# Fitting an antibody to the helical face of a VHS domain

How does a binder cover a surface where acidic side chains sit among aromatic and greasy ones? Carboxylates are costly to bury without partners, while the nonpolar groups beside them call for close, dry contact. That was the problem posed by this largely helical site on a VHS domain-containing protein from Euteleosteomorpha.

Target sequence: SNTGKSHFLTALEYATSSSLQSEDWALNMDICDIINETEEGPRDSYKAIKKRIVGNKNFREVMLALTVSVTFTSLIHHTFSFSS

Starting antibody Fv: VH: DVQLQESGPSLVKPSQTLSLTCSVTGDPSIVMVYSWIRKFPGNRLEYMGYVVIDGNTKYNPSLKSRISITRDTSKNQYYLDLNSVTTEDTATYYCANTHRYYWGQGTLVTVSA VL: DIVLTQSPATLSVTPGNSVSLSCRASQSIEIVLHWYQQKSHESPRLLIKFASFLKSGIPSRFSGSGSGTDFTLSINSVETEDFGMYFCQQVPSSNKTFGGGTKLEIK

Structure prediction before any mutation:
């Protein structure tokens, strides 16, 4: 039933879950690697992050989602994509 | 091309501090997470912790009282300090770029009197 | 702590045959598990992220599957360069535990 769900979305949901006591930058970097390798990754990750922030009363989840957003911003520097 | 190279002493006496350097070349990434991992005799791997280029760290709880991971971004170097070592700390120490999981070649550190 | 149990500890195989290596977690880690290969005198090499995402440059005979607590690394038609140690790693907890490894050796 969930066989079509992207694996990175499951990991992203975990990285922004209140069960995670504090941010995990190593996990965030692994997620970013996968997002950049899929067609729908950027769009779907944006939706998932927004879902974790908008209207969410759980402060820890909001802070974790913001940390993931910073990771994405840091990695969108596309000069790395021109390296050969 | 990211290249990582561990350096430091190969022999450390018990109760001293083990200090290693990871020198990184070839990757100008803005957000970098560097990890230290060690491999004990008998092929057991242990994740030690990471440092982010902004200085934030997270450590394996089993080492938290003894470990410090720091960096000097101007030299693109990342440092491991492990205090109060015993013979149980004898291992091959690796640094790794967790962004791509590239690893250095490793450096064997023996803790012996 | 999350414990990863890898089985078997040693797997002897004739090149050309296919094998499956098991990694079992003591509690659910969803898909947040990585697989590594380490040959003699080399550093570990990342094969798979998040249970099934094959890293660029790794031969397609490698694949990963599983979620929750039970994970499998499969090698279709083992080649001589595949012999060595294989480790799984859980990433969700801060200790990011590795399994004890499976040694893949020639029969």
């Amino acid at each position: 039933s969930n066989t079509g769900k992207s694996h990175f979305l499951t990991a992203l949901e975990y990285a922004t879950s209140s069960s995670l006591q504090s941010e995990d930058w190593a996990l965030n970097m692994d997620i970013c690697d996968i997002i950049n390798e899929t067609e729908e990754g950027p769009r779907d990750s944006y939706k998932a992050i927004k879902k974790r922030i908008v209207g969410n009363k759980n402060f820890r989840e909001v802070m974790l989602a913001l940390t993931v957003s910073v990771t994405f911003t840091s990695l969108i520097h596309h000069t790395f994509s021109f390296s050969s | 091309d990211v290249q990582l190279q561990e350096s430091g002493p190969s022999l450390v006496k018990p109760s001293q501090t083990l200090s290693l350097t990871c020198s990184v070349t070839g990757d100008p990434s803005i957000v970098m997470v560097y990890s230290w991992i060690r491999k004990f005799p008998g092929n057991r791997l242990e994740y030690m912790g990471y440092v982010v280029i902004d200085g934030n760290t997270k450590y394996n709880p089993s080492l938290k009282s003894r470990i410090s991971i720091t960096r000097d971004t101007s030299k693109n170097q990342y440092y491991l300090d492990l205090n109060s070592v015993t013979t149980e700390d004898t291992a091959t120490y690796y640094c790794a770029n967790t962004h791509r999981y590239y690893w250095g070649q490793g450096t064997l550190v023996t803790v012996s009197a | 702590d999350i414990v990863l149990t890898q089985s078997p500890a040693t797997l002897s195989v004739t090149p050309g045959n296919s094998v499956s290596l098991s990694c079992r977690a003591s509690q659910s880690i969803e898909i947040v598990l990585h697989w590594y290969q380490q040959k003699s005198h080399e550093s570990p090499r990342l094969l798979i992220k998040f249970a099934s995402f094959l890293k660029s440059g790794i031969p397609s005979r490698f694949s990963g599957s599983g979620s929750g607590t039970d994970f499998t690394l499969s090698i279709n038609s083992v080649e001589t360069e595949d012999f060595g140690m294989y480790f799984c790693q859980q990433v969700p907890s801060s200790n990011k535990t590795f399994g004890g490894g499976t040694k893949l050796e020639i029969k």

Every structure and binding outcome here came from computation, and none was measured. H: and L: mark the antibody's heavy and light chains, each numbered sequentially, and residues without a prefix belong to the target. Each trial mutated the template, meaning the best design so far, and was compared with it.

## 1. L:S52→T

With L:S52→T, predicted binding was unchanged. This CDR-L2 serine had hydrogen-bonded to H7, whereas threonine only grazed the histidine, so the bond seemed to contribute little. Serine stayed.

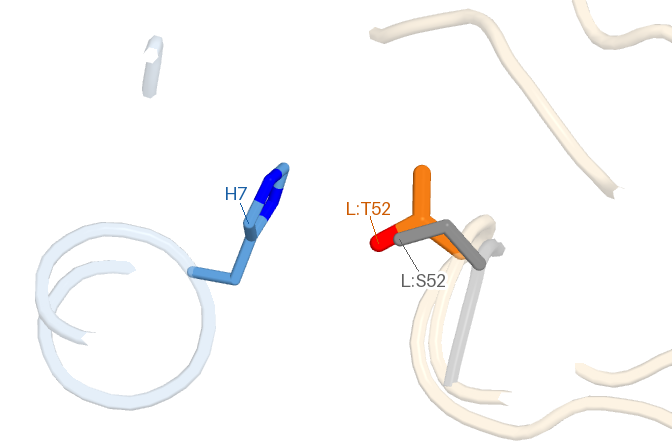
L:S52→T beside H7, with the old side chain gray, the new one orange and target residues blue. Throughout, dashed lines are the polar contacts of just the one model drawn; the text follows the consensus of the predictions, so the two can differ.

## 2. H:Y50→S and L:F53→K

The pair H:Y50→S and L:F53→K was predicted to diminish binding sharply. In CDR-H2, H:Y50 had lain against W25 and A26 and hydrogen-bonded to the W25 backbone. In CDR-L2, L:F53 had covered I34 and E37. Without these rings, the antibody could not be placed reliably on the target. Either loss might have been responsible, and both mutations were dropped.

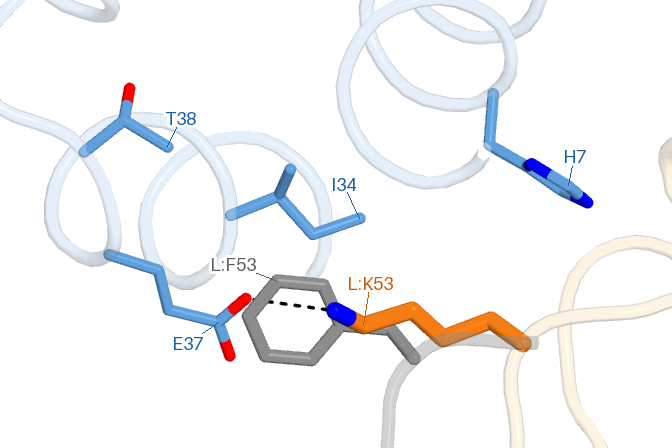
L:F53→K with H7, I34, E37 and T38.

## 3. H:I53→F and H:H99→S

Together, H:I53→F and H:H99→S made no appreciable difference in silico. Neither residue at H:53 kept steady contact with the target. In CDR-H3, histidine had brushed M29 and D33, and the smaller serine settled against M29. Elsewhere, L:K49 picked up I34. These adjustments left the template in place.

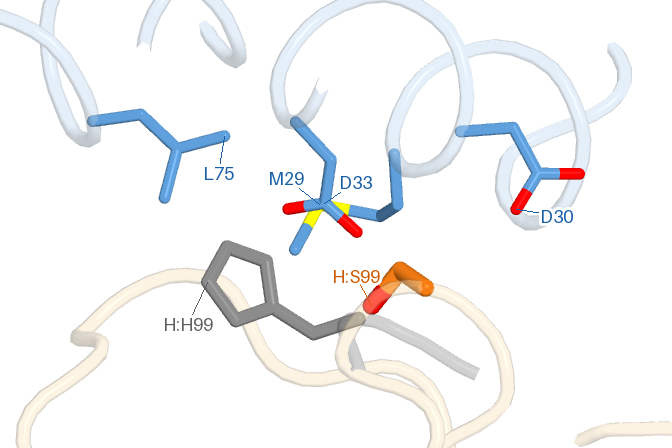
H:H99→S with M29, D30, D33 and L75.

## 4. H:Y50→S

On its own, H:Y50→S underperformed badly in silico. Again no trustworthy pose emerged, so this mutation was enough to account for trial 2, leaving the effect of L:F53→K unknown. Serine keeps a hydroxyl, but probably cannot reach the W25 backbone or replace the ring's contact with W25 and A26. Tyrosine was retained.

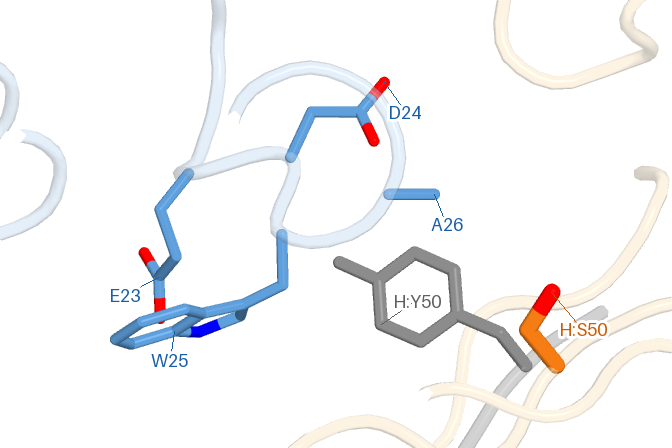
H:Y50→S with E23, D24, W25 and A26.

## 5. H:Y50→L and H:K58→Y

The variant carrying H:Y50→L and H:K58→Y was expected to be a far weaker binder, and was discarded. Its pose was also uncertain. Leucine offers nonpolar bulk without tyrosine's hydroxyl, while the other mutation removed a CDR-H2 lysine that had hydrogen-bonded to S22 and the E23 backbone. Both disturbed the grip on one stretch of the target, and their effects could not be separated.

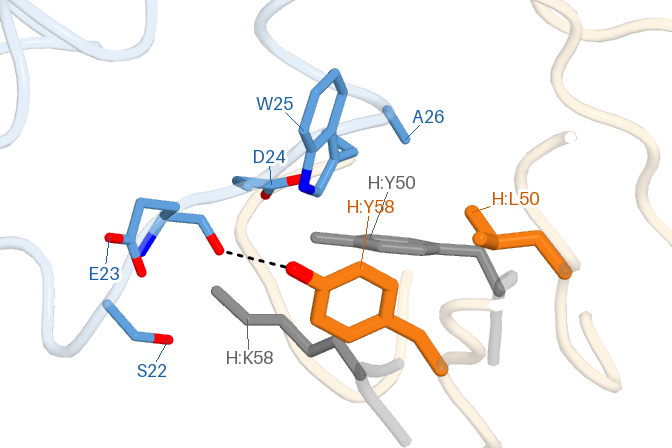
H:K58→Y and H:Y50→L with the target stretch from S22 to A26.

## 6. L:K49→N and L:F50→H

Predicted binding was greatly reduced by L:K49→N with L:F50→H. The framework lysine had formed salt bridges with D30 and D33, and the CDR-L2 phenylalanine had nestled among A11, L27, D30, I31 and I34. Asparagine lacks the charge, and histidine is smaller and more polar than phenylalanine. Either change could explain why no dependable pose remained. Neither was kept.

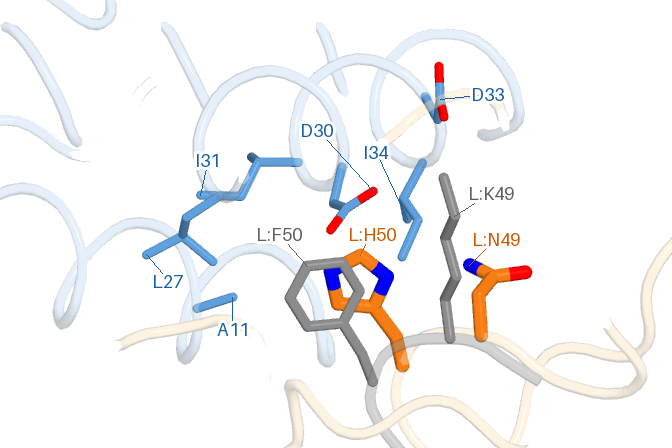
L:F50→H and L:K49→N, laid onto the earlier design's pose, with A11, L27, D30, I31, D33 and I34.

## 7. L:I31→Y

L:I31→Y performed about like the template in silico. In CDR-L1, tyrosine met H7 and T10 just as isoleucine had. Elsewhere, H:M32 reached M29 and L:F53 reached T38, while H:V31 lost W25. The position apparently had room for a ring but little use for it, and the mutation was set aside.

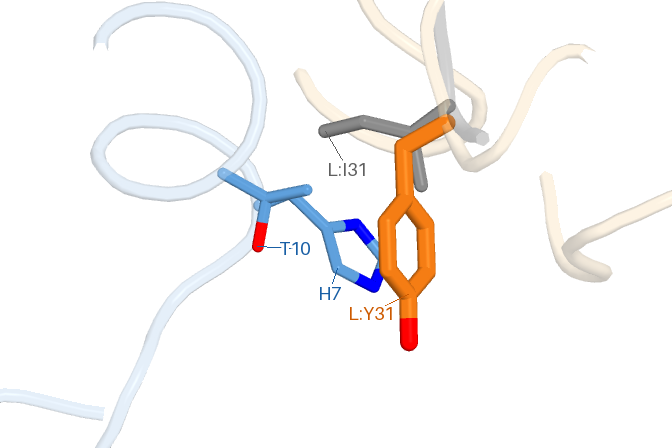
L:I31→Y with H7 and T10.

## 8. H:V31→R and L:I31→V

Combining H:V31→R with L:I31→V was predicted to boost binding. The CDR-H1 valine had touched W25 and M29, yet arginine found no steady partner. The shorter L:V31 preserved contact with H7 and T10, and L:K49 gained I34. These contacts did not clearly explain the gain, and neither mutation could be credited alone. Both entered the new template.

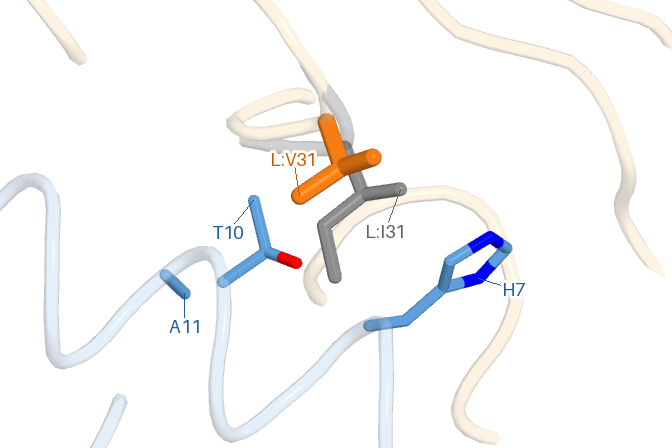
L:I31→V with H7, T10 and A11.

## 9. L:S94→K

L:S94→K left predicted binding where it was. Neither side chain at this CDR-L3 position engaged the target, although H:R31 now touched S74. A positive charge with no acid to pair with apparently offered little, and it was not adopted.

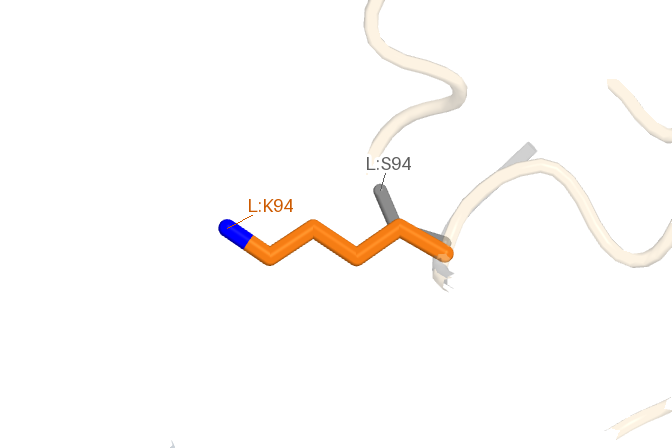
L:S94→K, with no target residue close enough to draw.

## 10. L:H34→Y

With L:H34→Y, the antibody was expected to be a weaker binder. Histidine, in CDR-L1, had hydrogen-bonded to D30. Tyrosine did so too and also pressed against it, so the contacts alone did not explain the loss. The larger ring may have fitted poorly around the carboxylate. Histidine stayed.

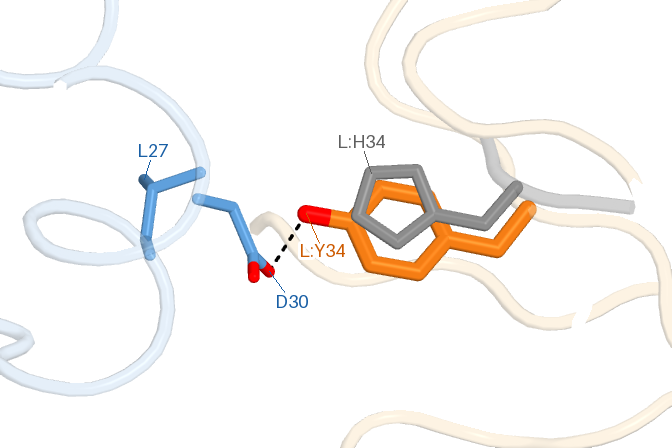
L:H34→Y with L27 and D30.

## 11. L:P92→H

L:P92→H outperformed the template in silico. The CDR-L3 proline had simply rested against Y14. Histidine kept that contact and added hydrogen bonds to Y14 through both side chain and backbone. Replacing proline frees a backbone NH, which may have helped. Although H:H99 lost contact with D33 and L:V91 with L27, this became the template.

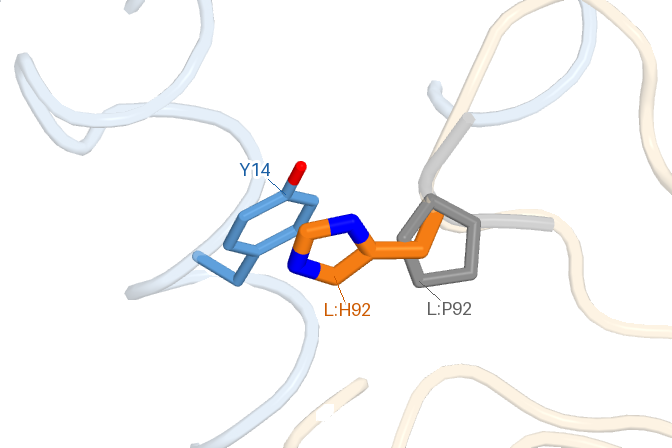
L:P92→H with Y14.

## 12. H:T98→R and L:H92→Y

Predicted binding was unchanged after H:T98→R and L:H92→Y. Tyrosine kept the packing and backbone hydrogen bond with Y14 but lost the side-chain bond. In CDR-H3, threonine had skimmed D30, and arginine only skimmed M29, D30 and D33, while L:K49 lost its salt bridge to D30. Unless the mutations offset each other, histidine's side-chain bond was dispensable. Neither was carried forward.

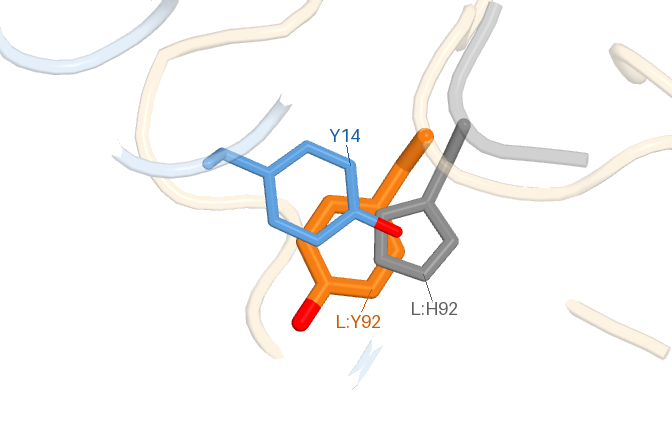
L:H92→Y with Y14.

## 13. H:P28→E and L:K96→M

H:P28→E with L:K96→M was predicted to diminish binding severely. In CDR-H1, glutamate gave up proline's contact with F82. In CDR-L3, methionine could not replace lysine's salt bridge to D24 and merely brushed A26. H:I30 gained H78, but H:V33 and H:Y50 both lost hold of W25. The salt bridge may have steadied that neighboring region, though the paired mutations left this unproven. Both were dropped.

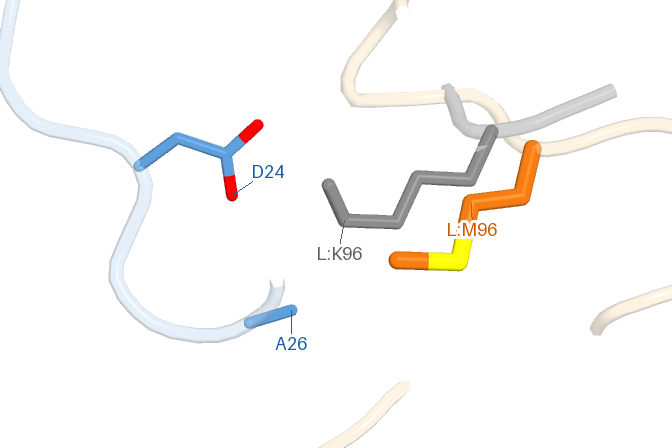
L:K96→M with D24 and A26.

## 14. H:M32→S

H:M32→S had little effect on predicted binding. The CDR-H1 methionine had lain against M29 and S74, and serine held neither, while H:H99 regained D33. Methionine's contacts therefore looked expendable, but the template stood.

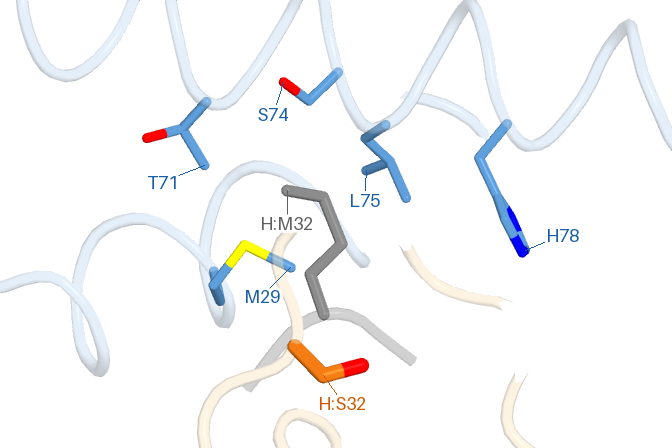
H:M32→S with M29, T71, S74, L75 and H78.

## 15. H:P28→L

The H:P28→L variant was expected to bind about as well as the template, and was not kept. Contact with F82 disappeared, and H:H99 again touched D33. This tolerance pointed toward L:K96→M as the trouble in trial 13, although glutamate at H:28 could have carried its own penalty.

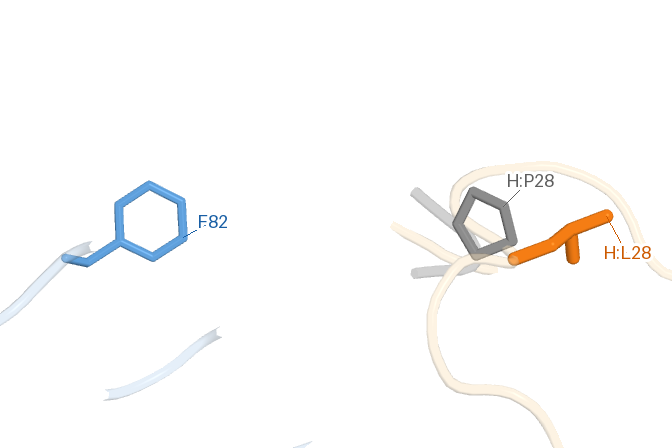
H:P28→L with F82.

## 16. H:S29→R

For H:S29→R, predicted binding again held level. Arginine abandoned serine's contact with F82, while H:I30 met H78 and H:H99 leaned on D33 and hydrogen-bonded to it. This edge of CDR-H1 seemed able to trade contacts with little consequence. Serine remained.

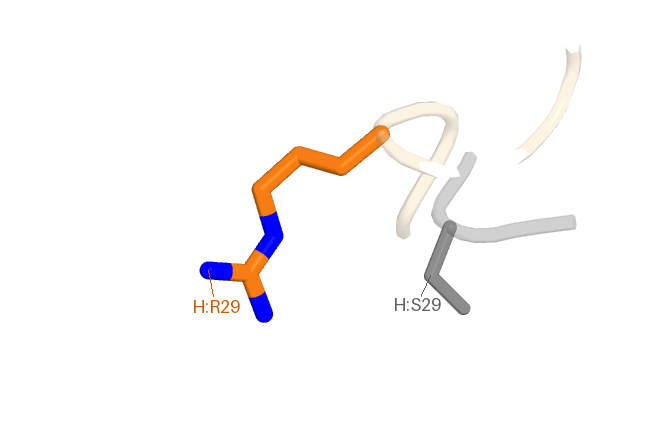
H:S29→R, with the old binder laid onto the new pose and no target residue close enough to draw.

## 17. L:E30→I

Predicted binding was improved by L:E30→I. The CDR-L1 glutamate had scarcely reached Y14, whereas isoleucine sat against it. A branched hydrocarbon probably suited the aromatic ring better, and removing a negative charge may also have helped against an acid-rich site. The mutation joined the template.

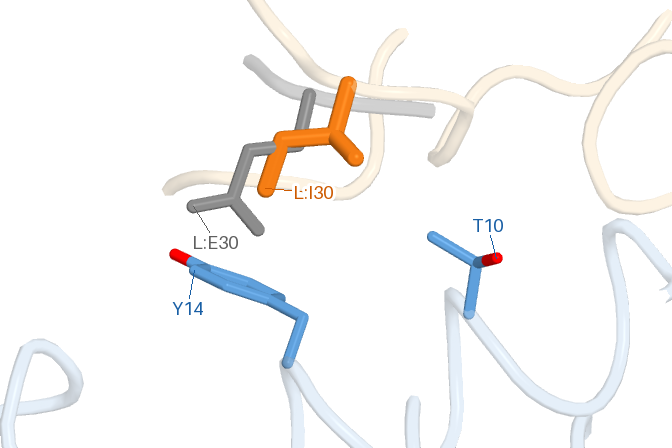
L:E30→I with T10 and Y14.

## 18. L:F53→Y

L:F53→Y neither outperformed nor underperformed the template in silico. The ring stayed on I34 and E37, gaining a hydrogen bond to E37 and losing contact with T38. An exposed hydrogen bond competes with water, which may be why it brought no net benefit. Phenylalanine was retained.

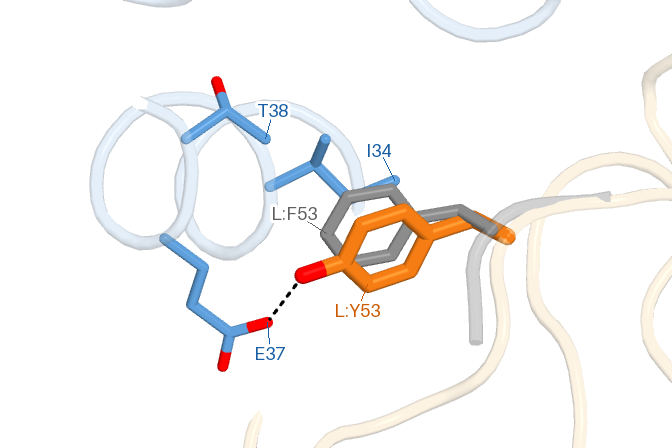
L:F53→Y with I34, E37 and T38.

## What this target wants from a binder

The best design came from trial 17 and carried H:V31→R, L:I31→V, L:P92→H and L:E30→I. It was expected to be a much stronger binder than the starting antibody, and its interface was modelled with confidence.

Final sequence: VH: DVQLQESGPSLVKPSQTLSLTCSVTGDPSIRMVYSWIRKFPGNRLEYMGYVVIDGNTKYNPSLKSRISITRDTSKNQYYLDLNSVTTEDTATYYCANTHRYYWGQGTLVTVSA VL: DIVLTQSPATLSVTPGNSVSLSCRASQSIIVVLHWYQQKSHESPRLLIKFASFLKSGIPSRFSGSGSGTDFTLSINSVETEDFGMYFCQQVHSSNKTFGGGTKLEIK

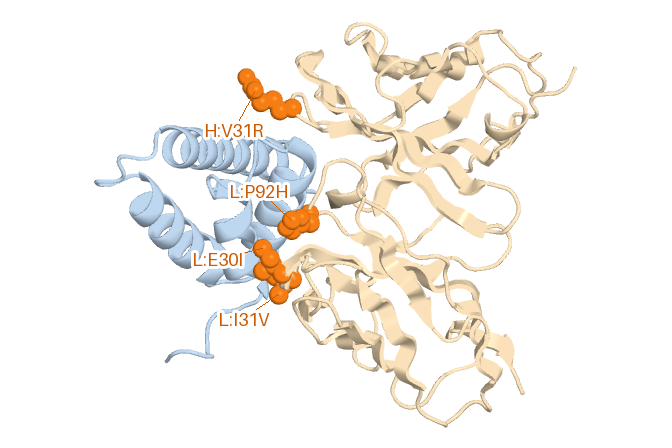
The whole final complex, with the target pale blue, the binder pale orange and side chains that differ from the start as orange spheres.

The predictions favored tyrosine at H:50, supplying both a ring and a hydrogen bond at W25, flanked by nonpolar H:V33 and H:V52. They also favored surrounding Y14 with a hydrophobic side chain at L:30 and, at L:92, a residue such as histidine that could pack and hydrogen-bond through its backbone.

In the modelled interface, L:F50 and L:F53 covered the nonpolar patch around I34, and the acids had specific partners: L:K49 for D30 and D33, L:H34 for D30, L:K96 for D24 and L:K55 for E37. H:K58 held the loop at S22 and E23. The case for keeping L:K49, L:F50, L:K96 and H:K58 rested on paired mutations, so their individual weights remained uncertain.

The predictions argued against shrinking H:Y50, enlarging L:H34 to tyrosine, or stripping away those lysines and the L:F50 ring. Lysine at L:94, an extra hydroxyl at L:53 and single mutations at H:28, H:29 and H:32 brought no predicted gain.